Side-chain swaps in a minibinder against a bacterial transcription activator

The target is the transcription activator, effector binding protein, from the Terrabacteria group.

Target sequence: MSTEPKIETRPAQPYAAIPVKAPMREWGRVNALVPEVYGRLGRRRIVPAGPLFYRYRVIGGMDVPFELEVGVPVPEPIEPDGRIIPGSIPPGRYATLTHHGHPDGLFDAITALQEWGTAQGITWDIRREGGTEIWGGRFEFYLTDPAVEPDMTKWSIELAYRLQDA

Starting minibinder: FYLPTKSVEGIFRMILMLVIRALRQGNKDYQAELEKAVRVFREALKENVPDLSPEETEKLVDELREEVEEIWRRFR

Computed backbone of the complex, before any changes:
């Protein structure tokens, strides 16, 4: 089940993430970055300032590799370490929707958020090059820690999609 | 998308979401998009759910075709 969509303003937020370019068939490679991020930050004694996220940079279609970052917010900007790079959640207005339940249902929630945005007259922070979308801010925040809660039907995932600046 | 690497349901729904995305972008040759969806689905199943028999795979592909057709009718 998902909450009602809403628009809210968010501040800039530094993060640490590992960038990845992967096609759908290799998605195990993307998910494997989750423990890698936590492991590297743990060895550096960097405590996350918020939940694990996937940030989508480039979406070109189902037969094109996705470009995304797997990371966590951090209290202060960090130095890179060969895999981890520093980043920042861009400030601005976001349309948000929280999905409760098994993550297989997230795809319906994504569709619902985008349909809601169309109905509201929202313009997403996207640059388009043909069928390719380059997103200024497209996030999935995994509010339930996968390492702590193995029952995926109990998960909550927040979608946060940045709106175009006015 | 954080999903188990052996999740047939997750792969199926991800593809349907991407089909809907393509329809919203307005650049639809239905047959080309259907064939692309089927190809990508087979590749993802082979890589992530290698224990499926050929018969099981084709049954899932048939289900995908039906769902893509249903999506097309609803958004047109």
């Amino acid at each position: 089940m998902s909450t009602e969509p809403k628009i809210e303003t968010r501040p800039a937020q530094p993060y640490a993430a590992i960038p990845v370019k992967a096609p759908m068939r290799e998605w195990g490679r993307v998910n494997a970055l989750v423990p890698e991020v936590y492991g590297r930050l743990g060895r550096r004694r960097i405590v996350p300032a918020g939940p694990l996220f996937y940030r989508y940079r480039v979406i070109g279609g189902m037969d094109v590799p996705f470009e995304l970052e797997v990371g966590v917010p951090v209290p202060e900007p960090i130095e890179p370490d060969g895999r981890i790079i520093p980043g920042s959640i861009p400030p601005g207005r976001y349309a948000t929707l929280t999905h409760h339940g098994h993550p297989d249902g997230l795809f319906d929630a994504i569709t619902a958020l985008q349909e809601w945005g169309t109905a509201q007259g929202i313009t997403w922070d996207i640059r388009r090059e043909g069928g390719t979308e380059i997103w200024g801010g497209r996030f999935e925040f995994y509010l339930t820690d996968p390492a702590v809660e193995p029952d995926m039907t109990k998960w909550s995932i927040e979608l946060a999609y940045r709106l175009q600046d006015a | 998308f954080y999903l188990p690497t052996k999740s047939v349901e997750g792969i199926f729904r991800m593809i349907l979401m991407l089909v809907i995305r393509a329809l919203r972008q307005g650049n639809k040759d239905y047959q080309a998009e259907l064939e692309k969806a089927v190809r990508v689905f087979r590749e993802a199943l082979k890589e992530n759910v290698p224990d499926l028999s050929p018969e099981e795979t084709e049954k899932l592909v048939d289900e995908l075709r039906e769902e893509v057709e249903e999506i097309w009718r609803r958004f047109r």

All structures and binding outcomes here are computed predictions, not measurements.

Step 1. Problem: The starting design is the first incumbent. Its Arg21 forms a salt bridge with target Glu133 and hydrogen-bonds to the target backbone at Ile59 and Gly131. Would the binder swaps Glu9Asp+Arg21Met+Glu43Ala tighten or loosen the grip? Solution: Loosen it, the prediction says, so the incumbent stays. Met21 touches only target Ile59, probably giving up polar bonds without gaining enough in return.

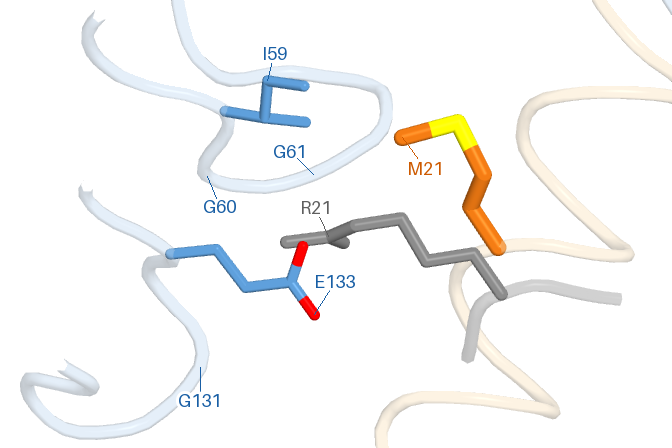
Arg21Met is shown with the old side chain gray, the new one orange, and target residues including Ile59, Gly131 and Glu133 blue. Dashes in these pictures mark polar contacts in a single prediction; a bond that most other predictions lack is treated as absent in the text.

Step 2. Problem: Binder Phe1 nestles among target Trp27, Tyr56, Phe66, Phe107 and Ile110, while binder Arg13 pairs with target Asp108. How does Phe1Tyr+Arg13Ile+Val19Phe bind compared with the incumbent? Solution: Far more weakly, as modelled. Tyr1 shifts toward target Pro103, Asp104 and Leu106, perhaps because its hydroxyl suits the oily pocket poorly. Ile13 also forfeits the salt bridge.

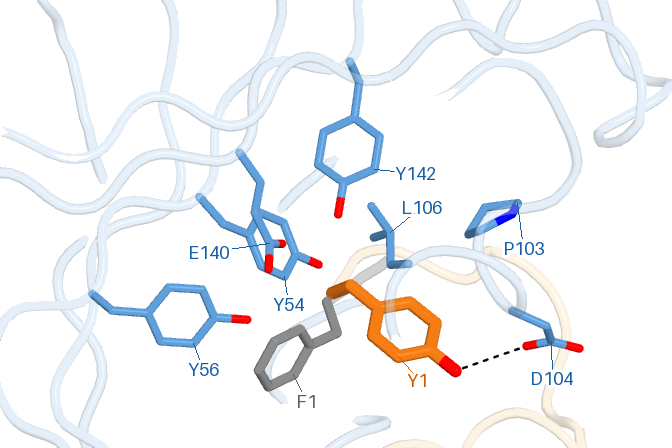
Phe1Tyr is shown with target Tyr56, Pro103, Asp104 and Leu106.

Step 3. Problem: Besides filling that pocket, binder Phe1 hydrogen-bonds through its backbone to target Trp27, Tyr56 and Glu140. Does Phe1Gln+Glu9His+Glu33Gln damage the interface? Solution: Yes, predicted binding suffers greatly. Gln1 keeps those bonds but loses most of the ring's contacts, suggesting that backbone bonds cannot make up for a polar side chain here.

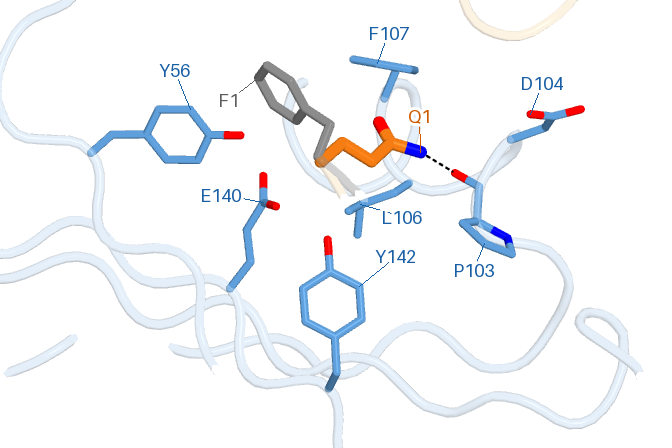
Phe1Gln is shown with target Tyr56, Pro103, Phe107 and Glu140.

Step 4. Problem: Next to Phe1, binder Tyr2 lies against target Tyr54, Tyr142 and Trp155, and binder Ile15 meets target Met24 and Met62. Would Phe1Glu+Tyr2Phe+Ile15Glu tighten or loosen the grip? Solution: Loosen it sharply, by prediction. The binder cannot be placed reliably, so its new contacts are unknown. Putting negative charges against two hydrophobic patches is a plausible cause.

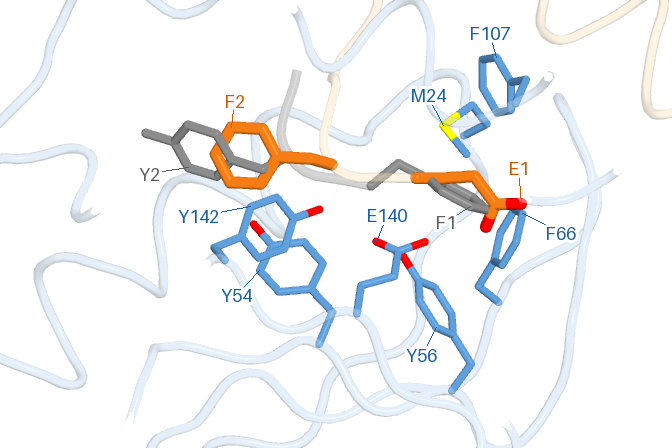
Phe1Glu+Tyr2Phe is shown with target Tyr54, Tyr56, Phe107 and Tyr142.

Step 5. Problem: Binder Arg21 and Gln25 both bond to target Gly131 and Glu133, and binder Ala37 touches target Met62. How does Arg21Gln+Gln25Leu+Ala37Gly compare with the incumbent? Solution: It is predicted to bind far more weakly. No trustworthy bound arrangement emerges. Leucine's side chain cannot hydrogen-bond and glycine may destabilize the second helix, but these explanations are conjecture.

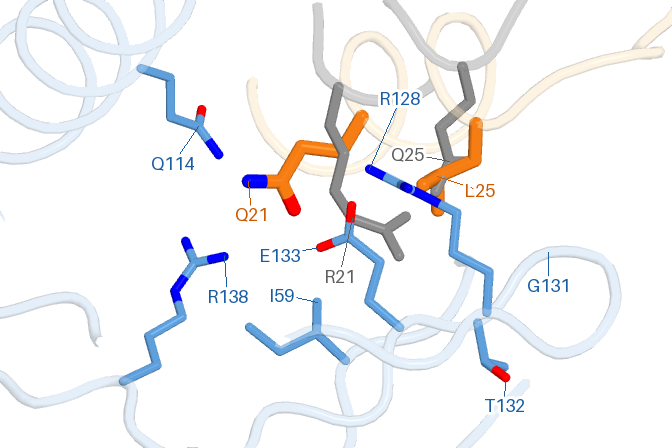
Arg21Gln+Gln25Leu is shown with target Ile59, Gly131 and Glu133.

Step 6. Problem: Binder Leu3 and Met14 both touch target Phe107, and binder Arg21 pairs with target Glu133. Does Leu3Val+Met14Phe+Arg21Phe damage the interface? Solution: No, predicted binding benefits greatly, and this becomes the incumbent. Val3 adds target Pro103, Phe14 adds target Trp27, and Phe21 lies across target Ile59, Gly60 and Gly61. A flat ring can rest closely on glycine backbone, which may repay the lost salt bridge, though no swap can be credited alone.

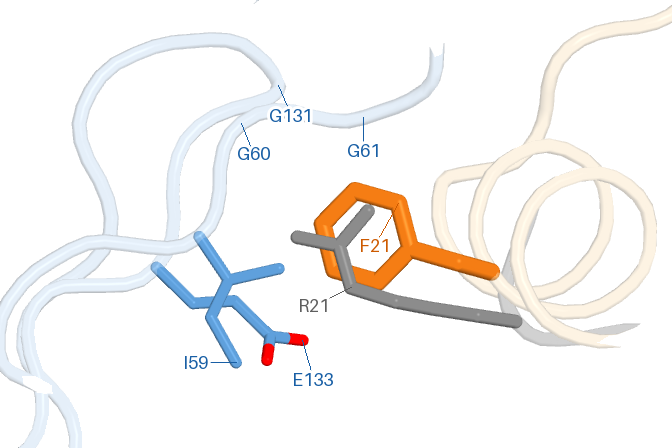
Arg21Phe is shown with target Ile59, Gly60, Gly61 and Glu133.

Step 7. Problem: Binder Tyr2 sits among the target's aromatic rings, binder Ser7 hydrogen-bonds to target Asp104, and binder Leu18 meets target Met62 and Phe66. Would Tyr2Trp+Ser7Tyr+Leu18Ala tighten or loosen the grip? Solution: Loosen it severely, as computed. The complex is too uncertain to assign contacts. Larger rings may crowd the binder's opening loop, while Ala18 may leave a hydrophobic gap.

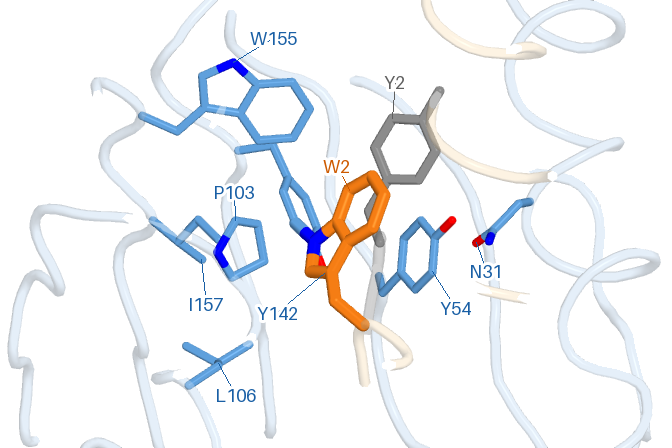
Tyr2Trp is shown with target Tyr54, Tyr142 and Trp155.

Step 8. Problem: Binder Phe1 and Tyr2 make extensive aromatic contacts, whereas binder Ile20 only grazes target Thr111. How does Phe1Asn+Tyr2Val+Ile20Thr bind relative to the incumbent? Solution: Much more weakly, by prediction. Asn1 bonds to the backbone of target Pro103 and leaves much of the pocket untouched. Val2 loses target Asn31, Val34, Leu52 and Pro146, plus the backbone bond to target Tyr142. Both swaps probably weaken the loop's anchorage.

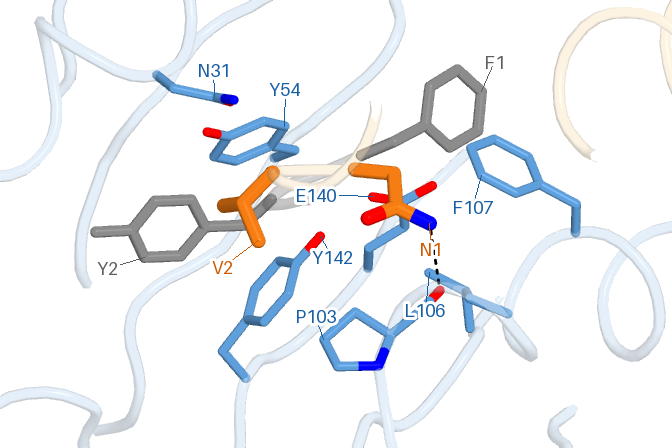
Phe1Asn+Tyr2Val is shown with target Tyr54, Pro103, Phe107 and Tyr142.

Step 9. Problem: Binder Val3 touches target Pro103 and Phe107, binder Arg13 pairs with target Asp108, and binder Arg74 brushes target Glu115. Does Val3Ala+Arg13Leu+Arg74Pro damage the interface? Solution: Yes, binding is expected to suffer. Ala3 retains only its backbone bond to target Asn31, Leu13 lacks the salt bridge, and binder Phe1 loses part of its pocket. These losses may add up, and proline could also disturb the third helix.

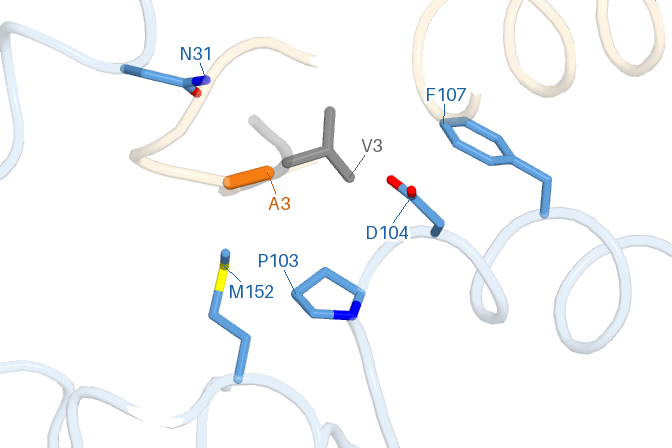
Val3Ala is shown with target Asn31, Pro103 and Phe107.

Step 10. Problem: Along the binder's first helix, Arg13 pairs with target Asp108, Ile15 meets target Met24 and Met62, and Gln25 bonds to target Glu133. Would Arg13Lys+Ile15Thr+Gln25Asn tighten or loosen the grip? Solution: Tighten it, the prediction says, and all three swaps are kept. Lys13 preserves the salt bridge, while Asn25 bonds to both Arg128 and Glu133 of the target. Thr15 makes little contact, but binder Val19 now reaches target Met62, which may compensate.

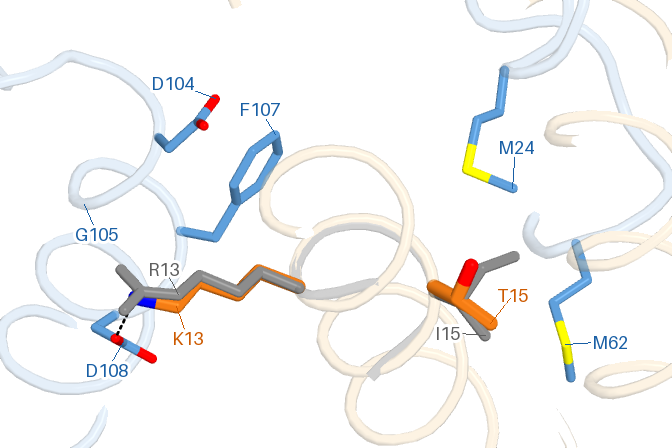
Arg13Lys+Ile15Thr is shown with target Met24, Met62, Phe107 and Asp108.

Step 11. Problem: Binder Tyr2 spans a pocket that includes target Val34, Leu52 and Pro146, and binder Phe14 touches target Met24, Trp27, Phe66 and Phe107. How does Tyr2Asn+Phe14Met+Arg74Lys compare with the incumbent? Solution: Its modelled binding is weaker. Asn2 reaches only part of the pocket, and Met14 misses target Trp27 and Phe66. Reduced hydrophobic contact is the likely cost, though each swap's share is unknown.

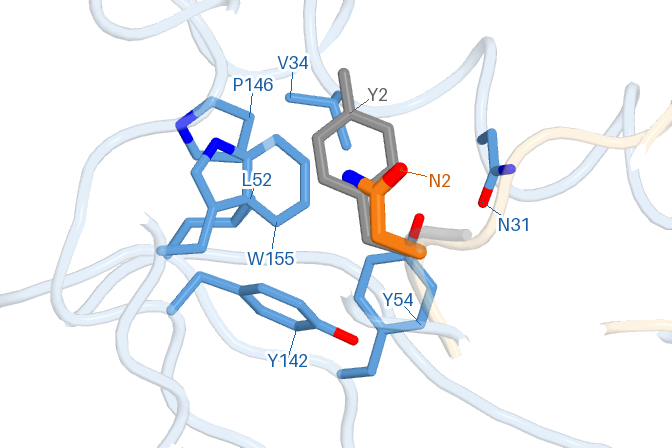
Tyr2Asn is shown with target Val34, Leu52, Tyr142 and Pro146.

Step 12. Problem: Binder Met17 rests against target Phe107 and Ile110, while binder Ala32 and Trp72 make no lasting contact with the target. Does Met17Phe+Ala32Lys+Trp72Ala damage the interface? Solution: No, predicted binding holds about level, and the incumbent stays. Phe17 adds target Phe66, but binder Arg24 loses its bond to target Gln114, so gain and loss may cancel.

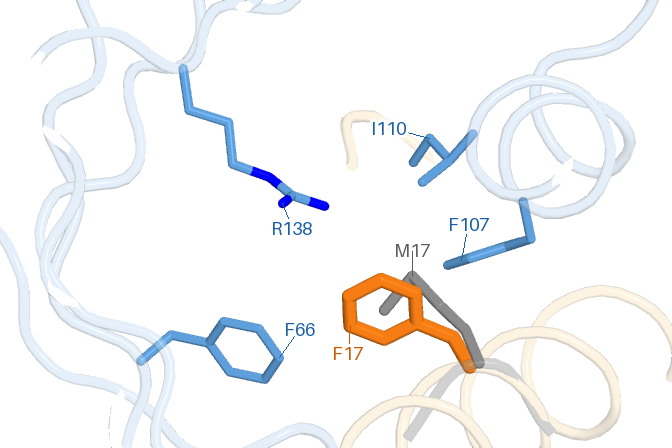
Met17Phe is shown with target Phe66, Phe107 and Ile110.

Step 13. Problem: Binder Tyr2 fills its largely hydrophobic pocket, binder Ile20 skims target Thr111, and binder Phe21 covers target Ile59 through Gly61. Would Tyr2Glu+Ile20Tyr+Phe21Tyr tighten or loosen the grip? Solution: Loosen it greatly, as modelled. Glu2 retains only target Tyr54 and Tyr142, and binder Val3 slips off target Pro103 and Phe107. Tyr21 bonds to target Arg138 but leaves the glycines. A charge in the aromatic pocket is probably part of the trouble.

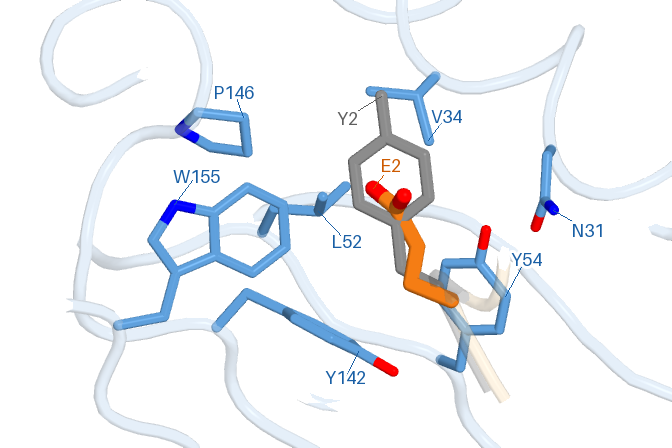
Tyr2Glu is shown with target Tyr54, Tyr142 and Trp155.

Step 14. Problem: Binder Met17 touches target Phe107 and Ile110, binder Lys36 meets target Met62 and Asp63, and binder Glu47 lies against target Arg25. How does Met17Leu+Lys36Arg+Glu47Phe bind compared with the incumbent? Solution: Far more weakly, by prediction. Leu17 keeps the same neighbors, Arg36 gains a salt bridge to target Asp63, and Phe47 adds target Glu26, so local contacts do not explain the drop. Binder Phe1 and Tyr2 lose some contacts, hinting at a shifted fit.

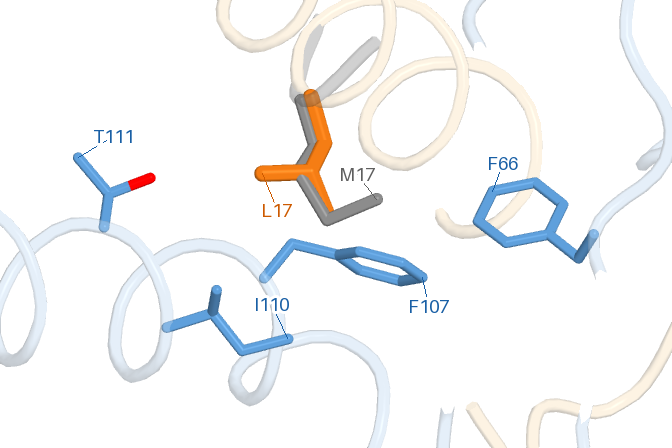
Met17Leu is shown with target Phe66, Phe107 and Ile110.

Step 15. Problem: Binder Ile11 and Ile20 only just reach target Met24 and Thr111, respectively, and binder Thr57 has no consistent target partner. Does Ile11Phe+Ile20Arg+Thr57Val damage the interface? Solution: No, predicted binding benefits, making this the incumbent. Phe11 settles against target Met24 and Trp27, and Arg20 against target Thr111. The larger side chains may close gaps, outweighing binder Tyr2's lost contacts with target Val34, Leu52 and Tyr54.

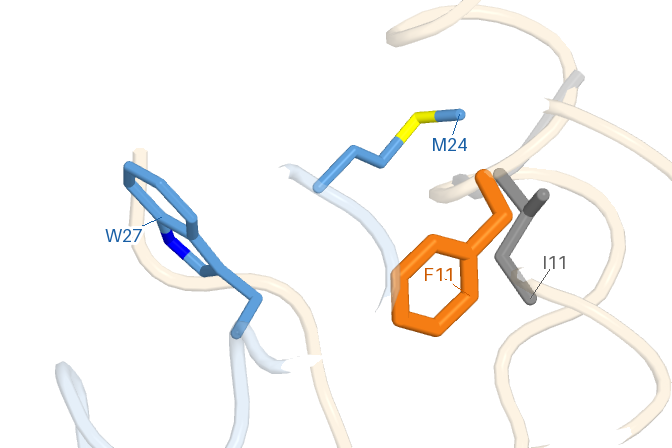
Ile11Phe is shown with target Met24 and Trp27.

Step 16. Problem: Binder Phe1 and Phe14 both touch target Trp27, Phe66 and Phe107, while binder Glu33 grazes target Met62. Would Phe1Pro+Phe14Met+Glu33Val tighten or loosen the grip? Solution: Neither, the prediction suggests, so the incumbent stays. Pro1 makes fewer backbone bonds but lies against target Leu106, Phe107 and Ile110, and Met14 keeps all of Phe14's partners. Nonpolar side chains may suffice at both positions in this background.

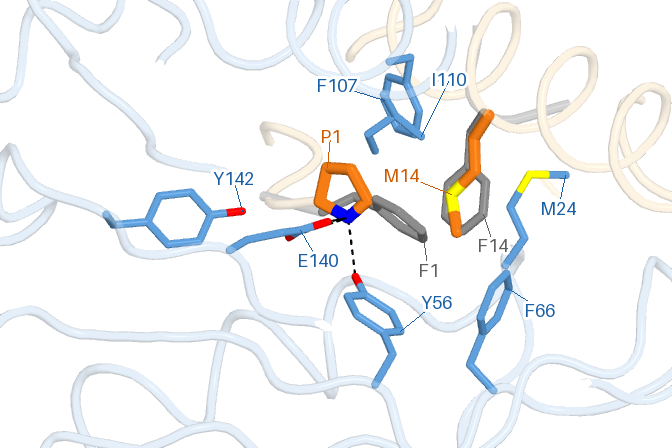
Phe1Pro+Phe14Met is shown with target Met24, Phe66, Phe107 and Ile110.

The best design overall comes from step 15 and is predicted to bind far better than the start, with a confidently modelled interface. It carries Leu3Val+Ile11Phe+Arg13Lys+Met14Phe+Ile15Thr+Ile20Arg+Arg21Phe+Gln25Asn+Thr57Val.

Final sequence: FYVPTKSVEGFFKFTLMLVRFALRNGNKDYQAELEKAVRVFREALKENVPDLSPEEVEKLVDELREEVEEIWRRFR

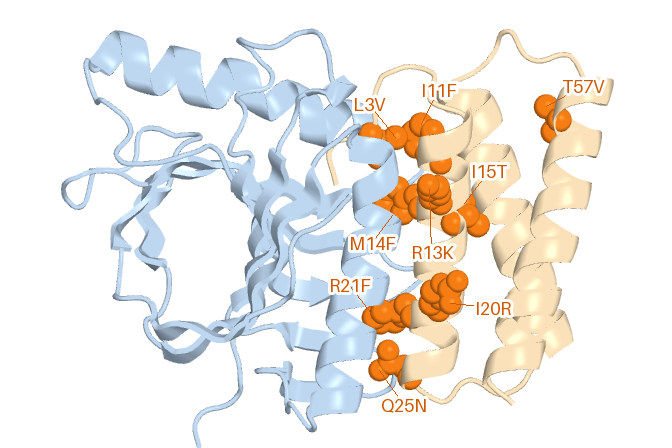
The final complex is shown with the target pale blue, the binder pale orange, and side chains that differ from the start as orange spheres.

Because swaps always came in groups, preferences at single positions are inferences. In the binder's opening loop, the predictions favor a nonpolar residue at position 1, tyrosine at 2 and valine at 3. Along its first helix, they favor phenylalanine at 11 and 14 against target Met24 and Trp27, although methionine can sometimes serve at 14. They also favor methionine or phenylalanine at 17, leucine at 18, and phenylalanine at 21 over target Ile59 through Gly61.

Around this hydrophobic core, the favored binder has a positive charge at 13 for target Asp108, arginine at 20 reaching target Thr111, and asparagine at 25 for target Arg128 and Glu133. The predictions disfavor designs that put polar or charged side chains at binder position 1, replace Tyr2, shrink positions 3 or 18 to alanine, or remove the charge at 13.